User: An arginine on a loop of methylglyoxal synthase, from the Terrabacteria group, sits between the two chains of a designed antibody Fv. How does the antibody meet this site?

Target: MKIALVAHEVKAAELIDFVVAYRELFERHELYATGTTATMLTDVTRLSINRMRPGDQQIGAMVAQNDVDLLIFFRDPLASLGHQADITALLRLCDVQSIPVATNMATAEILVRSLDLGYFDWRYAVQTKDLRTETELRASGME

Starting antibody: VH: QVQLVQSGAEVKKPGASVKVSCKAFGYDFTEHAIHWVRQAPGQGLEWVGWILPFIGKTNYAQKFQGRVTMTRDTSISTAYMELSRLRSDDTAVYYCARFGDGGTGLAIWGQGTMVTVSS VL: DIQMTQSPSSVSASVGDRVTIACRASESIKKWLNWYQQRPGKAPQLLIYAASNLHSGVPSRFSGSGSGTDFTLTINSLQPEDFATYYCQQDRYPPYTFGGGTKLEIK

Computed backbone of the complex, before any changes:
Amino acid sequence: MKIALVAHEVKAAELIDFVVAYRELFERHELYATGTTATMLTDVTRLSINRMRPGDQQIGAMVAQNDVDLLIFFRDPLASLGHQADITALLRLCDVQSIPVATNMATAEILVRSLDLGYFDWRYAVQTKDLRTETELRASGME
Amino acid sequence: QVQLVQSGAEVKKPGASVKVSCKAFGYDFTEHAIHWVRQAPGQGLEWVGWILPFIGKTNYAQKFQGRVTMTRDTSISTAYMELSRLRSDDTAVYYCARFGDGGTGLAIWGQGTMVTVSS
Amino acid sequence: DIQMTQSPSSVSASVGDRVTIACRASESIKKWLNWYQQRPGKAPQLLIYAASNLHSGVPSRFSGSGSGTDFTLTINSLQPEDFATYYCQQDRYPPYTFGGGTKLEIK
């Protein structure tokens, strides 16, 4: 599974603590993170992390292409209106692609435990049939 | 050139505290943890802990928990290690070090700071 | 904490010899083992990271192998500059503990 790890600065410590706690889980997956978050996570956990540049644009593109299976984005709920618009746009892309999203530690814990239980196996079936499945949904009037 | 430069040698009495500095050059100080490693005379290397300069998060070896404090000042790209309630067996060279780019081991080391604790 | 046991504690060898140094972790550290060389009065220098990757500028006579709990550093055809102390270190889980060291002395 491909997992994107993103945090606003004020939430970076929480994301690091979470990844440390679930290091063995994350080690089994392809990890993507932005700039300084990727470097800090590598230093603390020794996990293999793909650094995205420029981070926000690359994450949006990966999500739009259905190339992410789980987005973990620990956002600052008190961020400015500009930051809220960016988050909203990213979450909307995840909804379009049916990509699971965690914006807090509690949701992230439930989702990463579900990875171990095989609850993401449906993602493989969707990706293997991406074009056909999208076409069937459009034909059914699910636009 | 990536470089770590440490403060000078210190002589302390038992019960005192010492604060060693480590100034970073040639890279974005906030992008890498600063590790502290010590070596008593004629002895091996001992990991003390690290600090993440970006957020100030620390991790200490259990042996030093409660006596060591690691801090930083990002405006001058400097990390600090303070060790309190010094004992004679704290006499050592104290190094700061950083992982190399691309996730290597500790590729970049300071020159070391000798701390001598004697009555 | 992960204990790192290094053996032997010292070894005497001649220029041109092959030397092997062992390092054992108290639990699996997968590939996350580093090797360092330290000359007297100097800071340690990284030789090998992630068990087998040679650090930039390190001569090819140095090699590392192993995974899990058992690791080795091999020095082929010893040179005069290789007489130093060698340390392993795990960096999978904090605390990032070192082995006790192996002093390599000229016979």
């Amino acid at each position: 599974m491909k997992i994107a790890l993103v945090a606003h600065e004020v939430k970076a410590a929480e994301l690091i603590d979470f990844v440390v706690a679930y290091r063995e889980l994350f080690e089994r997956h392809e990890l993507y993170a932005t700039g300084t978050t990727a470097t800090m996570l590598t230093d603390v956990t020794r996990l293999s992390i793909n650094r995205m540049r420029p981070g926000d644009q690359q994450i949006g593109a990966m999500v739009a292409q259905n190339d992410v299976d789980l987005l973990i984005f620990f956002r600052d709920p008190l961020a400015s209106l500009g930051h809220q618009a960016d988050i909203t746009a990213l979450l909307r892309l995840c909804d379009v692609q049916s990509i699971p999203v965690a914006t807090n530690m509690a949701t992230a814990e439930i989702l990463v435990r579900s990875l171990d239980l095989g609850y993401f196996d449906w993602r493989y079936a969707v990706q293997t049939k991406d074009l056909r499945t999208e076409t069937e949904l459009r034909a059914s009037g699910m636009e | 050139q990536v470089q770590l430069v440490q403060s000078g040698a210190e002589v302390k009495k038992p019960g005192a505290s010492v604060k060693v500095s480590c100034k970073a050059f040639g890279y974005d100080f906030t992008e890498h943890a600063i590790h502290w490693v010590r070596q008593a005379p004629g002895q091996g290397l001992e990991w003390v802990g690290w600090i993440l300069p970006f957020i100030g998060k620390t991790n200490y070896a259990q042996k030093f928990q409660g006596r060591v404090t690691m801090t930083r000042d990002t405006s001058i790209s400097t990390a600090y290690m303070e060790l309190s309630r010094l004992r004679s067996d704290d006499t050592a060279v104290y190094y700061c070090a950083r992982f190399g780019d691309g996730g290597t081991g500790l590729a970049i080391w300071g020159q070391g700071t000798m701390v001598t604790v004697s009555s | 904490d992960i204990q790192m046991t290094q053996s032997p504690s010292s070894v005497s060898a001649s220029v041109g010899d092959r030397v092997t140094i062992a390092c054992r972790a108290s639990e699996s550290i997968k590939k996350w083992l580093n090797w360092y060389q330290q000359r007297p009065g100097k800071a340690p220098q990284l030789l090998i990271y992630a068990a087998s990757n040679l650090h930039s500028g390190v001569p090819s006579r140095f090699s590392g192998s192993g995974s899990g709990t058992d690791f080795t550093l091999t020095i082929n055809s010893l040179q005069p500059e290789d007489f130093a102390t060698y340390y392993c270190q795990q960096d999978r889980y904090p605390p990032y503990t070192f082995g006790g060291g192996t002093k390599l002395e000229i016979k």

Model: That arginine, Arg46, lies beside a mostly helical surface. It pairs with L:Asp91 and rests against L:Trp32 and H:Phe99, while the heavy chain also covers Met40, Asp43 and Val44. Antibody residues carry H: or L: for heavy or light chain, target residues have no prefix, and numbering is sequential along each chain. Every structure and outcome here is a model's prediction, not a laboratory measurement.

User: What does H:K57V do in CDR-H2?

Model: It is predicted to be severely damaging. H:Lys57 forms a salt bridge with the target's Asp17, and with valine there the model cannot place the antibody reliably. A short, neutral side chain has neither the reach nor the charge for that pairing, which probably explains the loss.

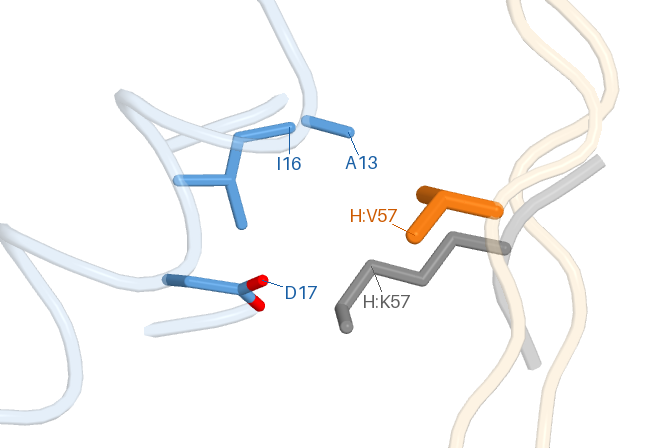
H:K57V is shown with the old side chain in gray, the new one in orange, and target residues Ala13, Ile16 and Asp17 in blue. In every panel, a dashed line is a polar contact in that particular model; the text goes by what most predictions agree on, which may be fewer bonds.

User: And H:F54K, in the same loop?

Model: Predicted binding is about the same, so the parent sequence stays. H:Phe54 lies against Glu9, Thr36 and Met40, whereas lysine keeps only Met40. The ring's wider coverage appears dispensable.

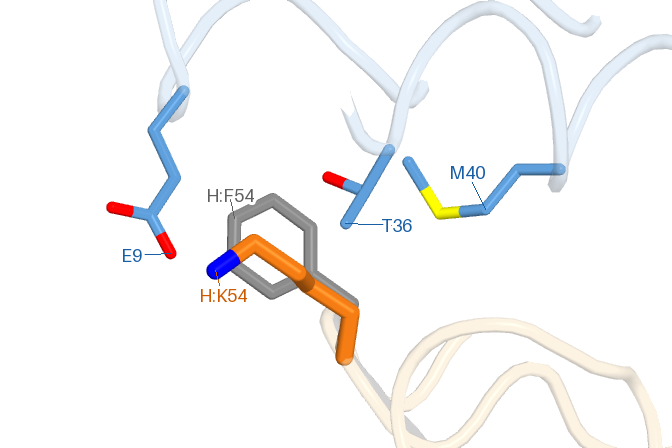
H:F54K is shown beside the target's Glu9, Thr36 and Met40.

User: What about H:F54D?

Model: This mutant is far less likely to bind, by the model. The ring's contacts give way to no dependable binding arrangement. Since lysine is tolerated, losing the ring is unlikely to be the whole cause. A negative charge near Glu9 and the nonpolar Met40 is a plausible one.

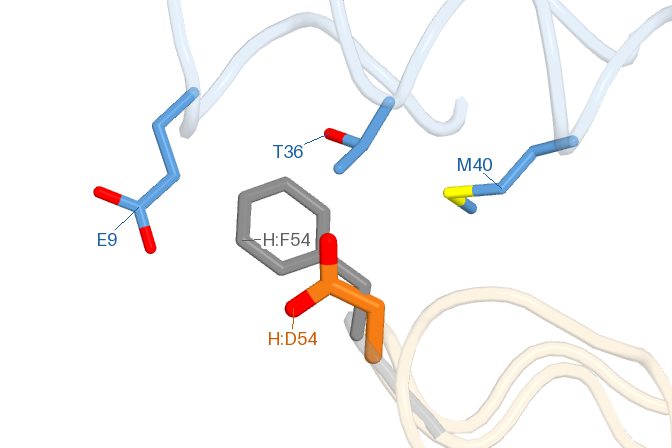
H:F54D appears with target residues Glu9, Thr36 and Met40.

User: How does L:D91R fare in CDR-L3?

Model: Predicted affinity is much lower. L:Asp91 lies against Arg46 and forms a salt bridge with it, and the mutant yields no trustworthy complex. The likely reason is that a complementary charge becomes a bulkier, repelling one.

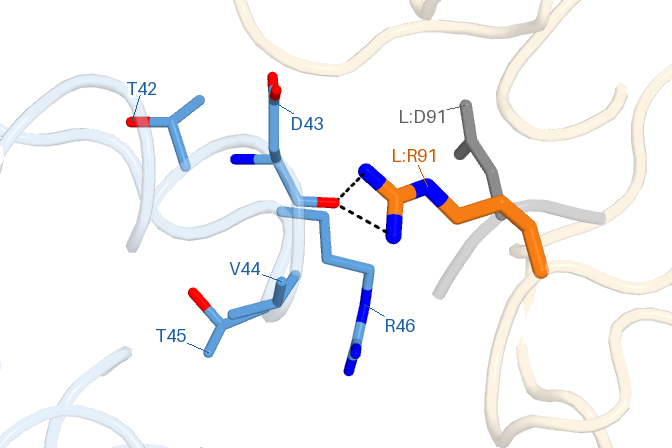
L:D91R is shown with the target stretch from Thr42 to Arg46.

User: What happens with H:G103W in CDR-H3?

Model: Predicted binding is far weaker. H:Gly103 makes a backbone hydrogen bond to Arg46, but with tryptophan the antibody's placement becomes uncertain. The large ring may not fit, or the loop may need a shape that glycine adopts more easily.

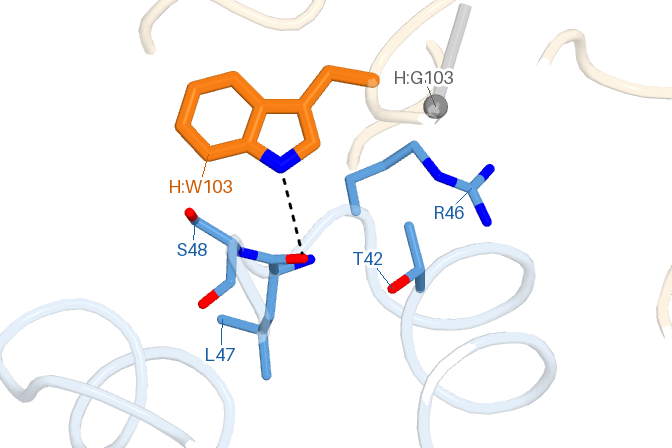
H:G103W appears near the target's Thr42, Arg46, Leu47 and Ser48.

User: And L:W32Y in CDR-L1?

Model: This change is predicted to be highly advantageous, and the mutant becomes the parent sequence. Tryptophan rests against Arg46. Tyrosine keeps that contact and also touches Glu27 and hydrogen-bonds to it. It seems suited to a spot where a ring can lie along arginine while a hydroxyl meets a carboxylate. Elsewhere, H:Phe54 trades Thr36 for Ala12, and H:Glu31 loses its salt bridge with Arg51.

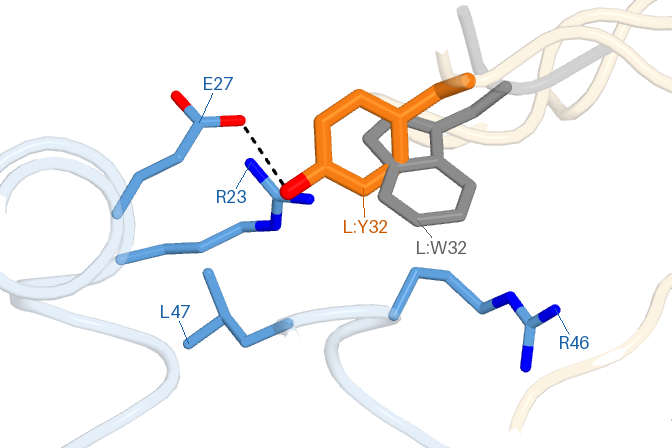
L:W32Y is shown among target residues Arg23, Glu27, Arg46 and Leu47.

User: What does H:A33H do in CDR-H1?

Model: Predicted affinity is lower than for the new parent sequence. Histidine retains alanine's backbone hydrogen bond to Asp43, adds another bond to it, and presses against Asp43 and Val44. H:Glu31 also gains contact with Thr39. However, H:Trp50 and H:Leu52 both lose Val44, suggesting that the ring displaces useful nonpolar packing.

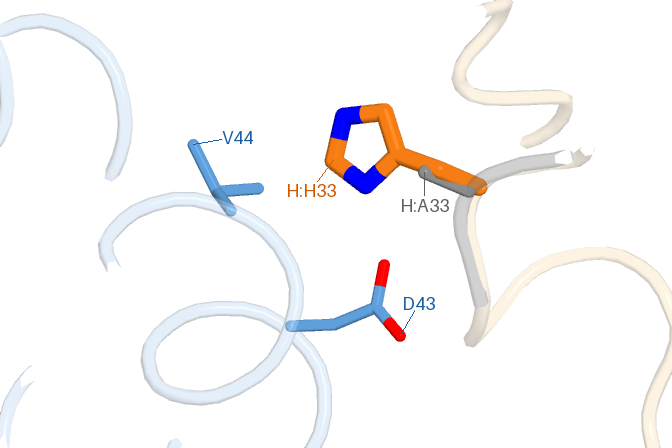
H:A33H appears beside the target's Asp43 and Val44.

User: How about L:K30P in CDR-L1?

Model: It is predicted to be tolerated, with no gain, and is not kept. L:Lys30 lies against Glu27, while proline makes no consistent contact with the target. The lysine may matter little because L:Tyr32 also engages Glu27.

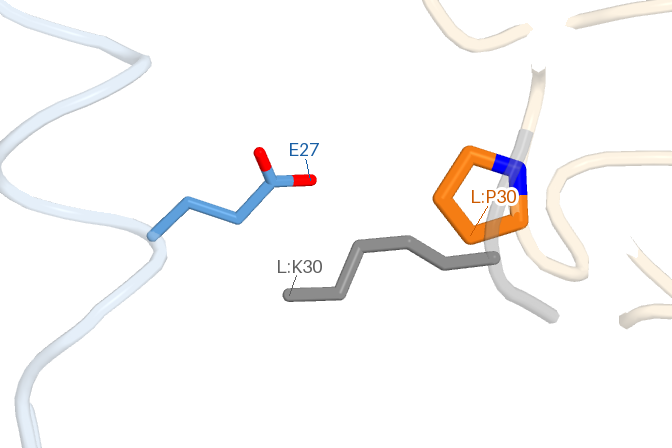
L:K30P is shown with the target's Glu27.

User: And H:T104S in CDR-H3?

Model: Modelled binding is essentially unchanged, and threonine stays. Both residues hydrogen-bond to Arg46 through the backbone, so threonine's extra methyl group appears to contribute little.

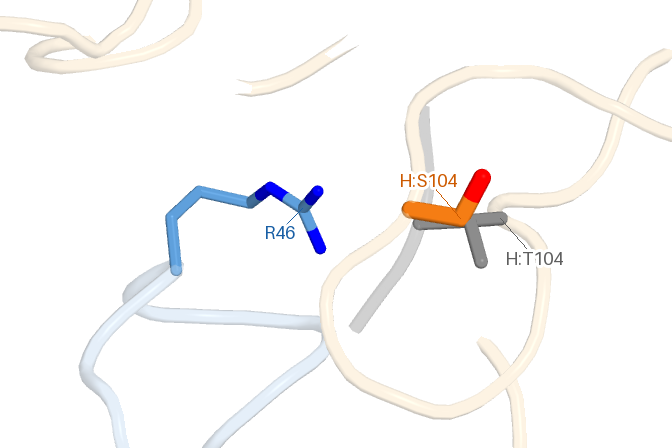
H:T104S appears next to the target's Arg46.

User: What about its neighbor, H:G105L?

Model: The model makes this mutant much less likely to bind. Glycine and leucine alike only graze Arg46. H:Phe54 loses Ala12, while H:Glu31 gains a backbone hydrogen bond to Thr39 and salt bridges with Arg51 and Arg53. These contacts do not explain so large a drop, though leucine might strain the loop.

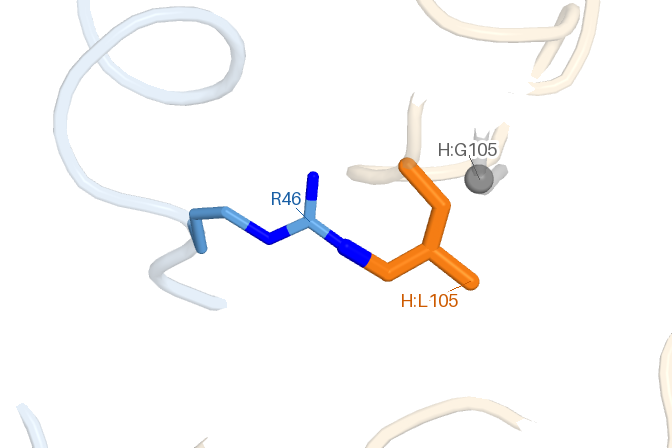
H:G105L is shown near the target's Arg46.

User: What does H:F54G do?

Model: Predicted affinity stays level, and phenylalanine is retained. In the parent sequence the ring touches Ala12 and Met40, whereas glycine hardly reaches Met40. H:Leu52 loses Val44, but H:Glu31 picks up Thr39 and L:Tyr93 hydrogen-bonds to Glu24. With both glycine and lysine tolerated, aspartate's charge looks more important here than size.

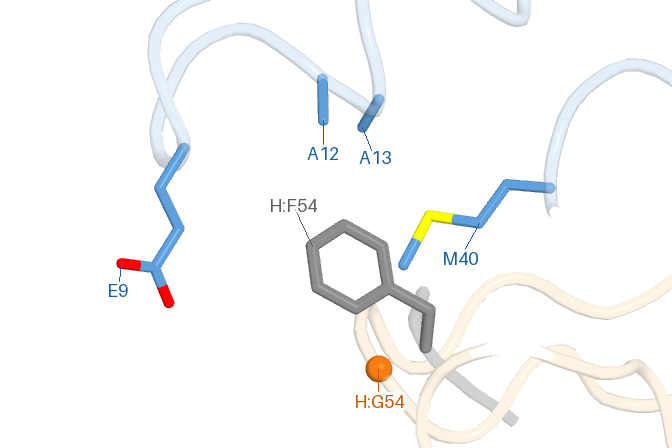
H:F54G appears with target residues Glu9, Ala12, Ala13 and Met40.

User: How does H:I55T fare in CDR-H2?

Model: Predicted binding is stronger, and the change joins L:W32Y in the parent sequence. Threonine sits against Ala13 as isoleucine does, and L:Tyr93 gains a hydrogen bond to Glu24. That bond also appears with H:F54G without a net benefit, so the contacts leave the gain unclear. A smaller, more polar side chain may suit the neighborhood of Asp17.

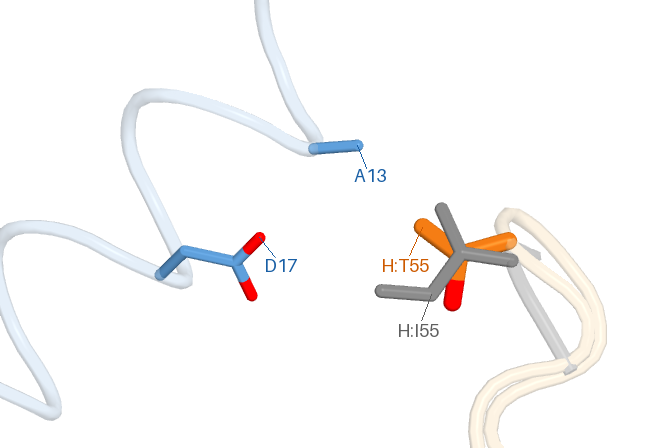
H:I55T is shown beside the target's Ala13 and Asp17.

User: And H:A33T?

Model: It is predicted to be advantageous and is carried into the parent sequence. Threonine keeps the backbone hydrogen bond to Asp43 and adds a side-chain bond and close packing there. H:Glu31 gains Thr39, and L:Tyr96 settles against Arg46. The costs are H:Leu52's contact with Val44, H:Gly103's bond to Arg46 and L:Tyr96's bond to the Val44 backbone.

Histidine also bonds to Asp43, so that bond alone cannot account for the gain. Threonine probably supplies it with less crowding, since H:Trp50 stays on Val44.

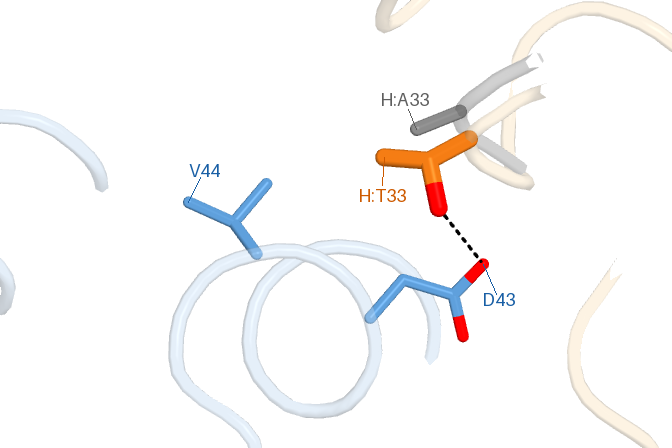
H:A33T appears with target residues Asp43 and Val44.

User: What happens with H:L52F in CDR-H2?

Model: The mutant is about as likely to bind as the parent sequence, by the model, so leucine stays. Leucine touches Met40, and phenylalanine extends to Ile16 and Val44 as well. H:Thr33 gains Val44 and H:Phe54 trades Glu9 for Ala13, while H:Glu31 loses Thr39 and L:Tyr93 loses Arg23. The gains and losses may simply cancel.

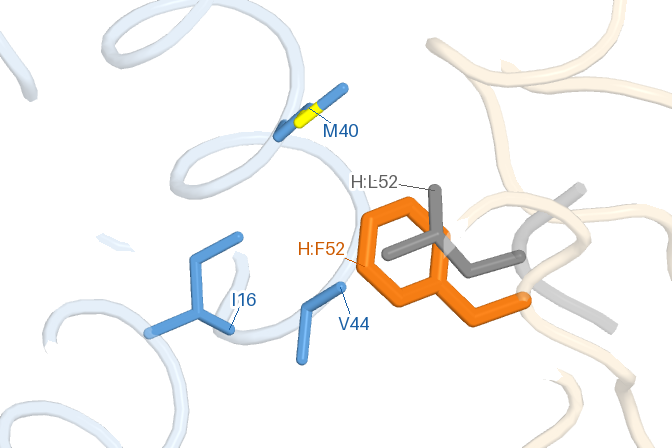
H:L52F is shown among the target's Ile16, Met40 and Val44.

User: Which design ranks best overall?

Model: It is the one carrying L:W32Y/H:I55T/H:A33T. Its predicted binding is far stronger than the starting antibody's, and its interface is modelled with confidence.

Its sequence: VH: QVQLVQSGAEVKKPGASVKVSCKAFGYDFTEHTIHWVRQAPGQGLEWVGWILPFTGKTNYAQKFQGRVTMTRDTSISTAYMELSRLRSDDTAVYYCARFGDGGTGLAIWGQGTMVTVSS VL: DIQMTQSPSSVSASVGDRVTIACRASESIKKYLNWYQQRPGKAPQLLIYAASNLHSGVPSRFSGSGSGTDFTLTINSLQPEDFATYYCQQDRYPPYTFGGGTKLEIK

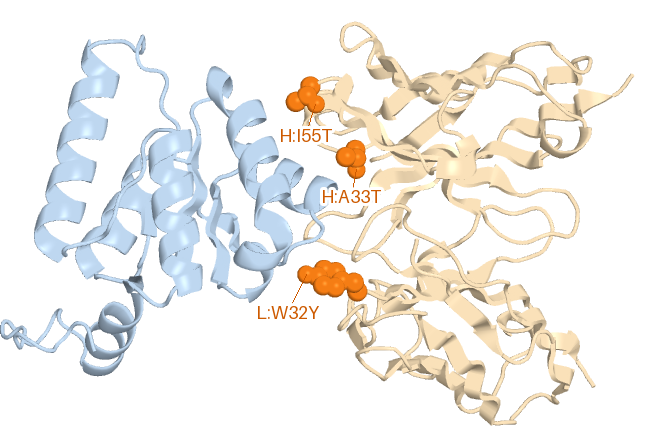
The whole complex is shown with the target in pale blue, the antibody in pale orange, and side chains that differ from the start as orange spheres.

User: What does this target want from a binder?

Model: The predictions favor surrounding Arg46 with an acidic side chain at L:Asp91, aromatic rings at L:Tyr32, L:Tyr96 and H:Phe99, and a backbone hydrogen bond from H:Thr104. They also favor well-fitted partners for the target's acids: positive H:Lys57 for Asp17, the hydroxyl of L:Tyr32 for Glu27, and compact H:Thr33 for Asp43. H:Trp50 and H:Leu52 supply nonpolar cover for Val44 and Met40, while H:Thr55 is preferred to isoleucine beside Ala13.

There is some latitude at L:Lys30, H:Leu52, H:Phe54 and H:Thr104. The predictions argue against facing Arg46 with another arginine, removing the charge that meets Asp17, putting aspartate in place of H:Phe54, or adding bulk at H:Thr33, H:Gly103 or H:Gly105.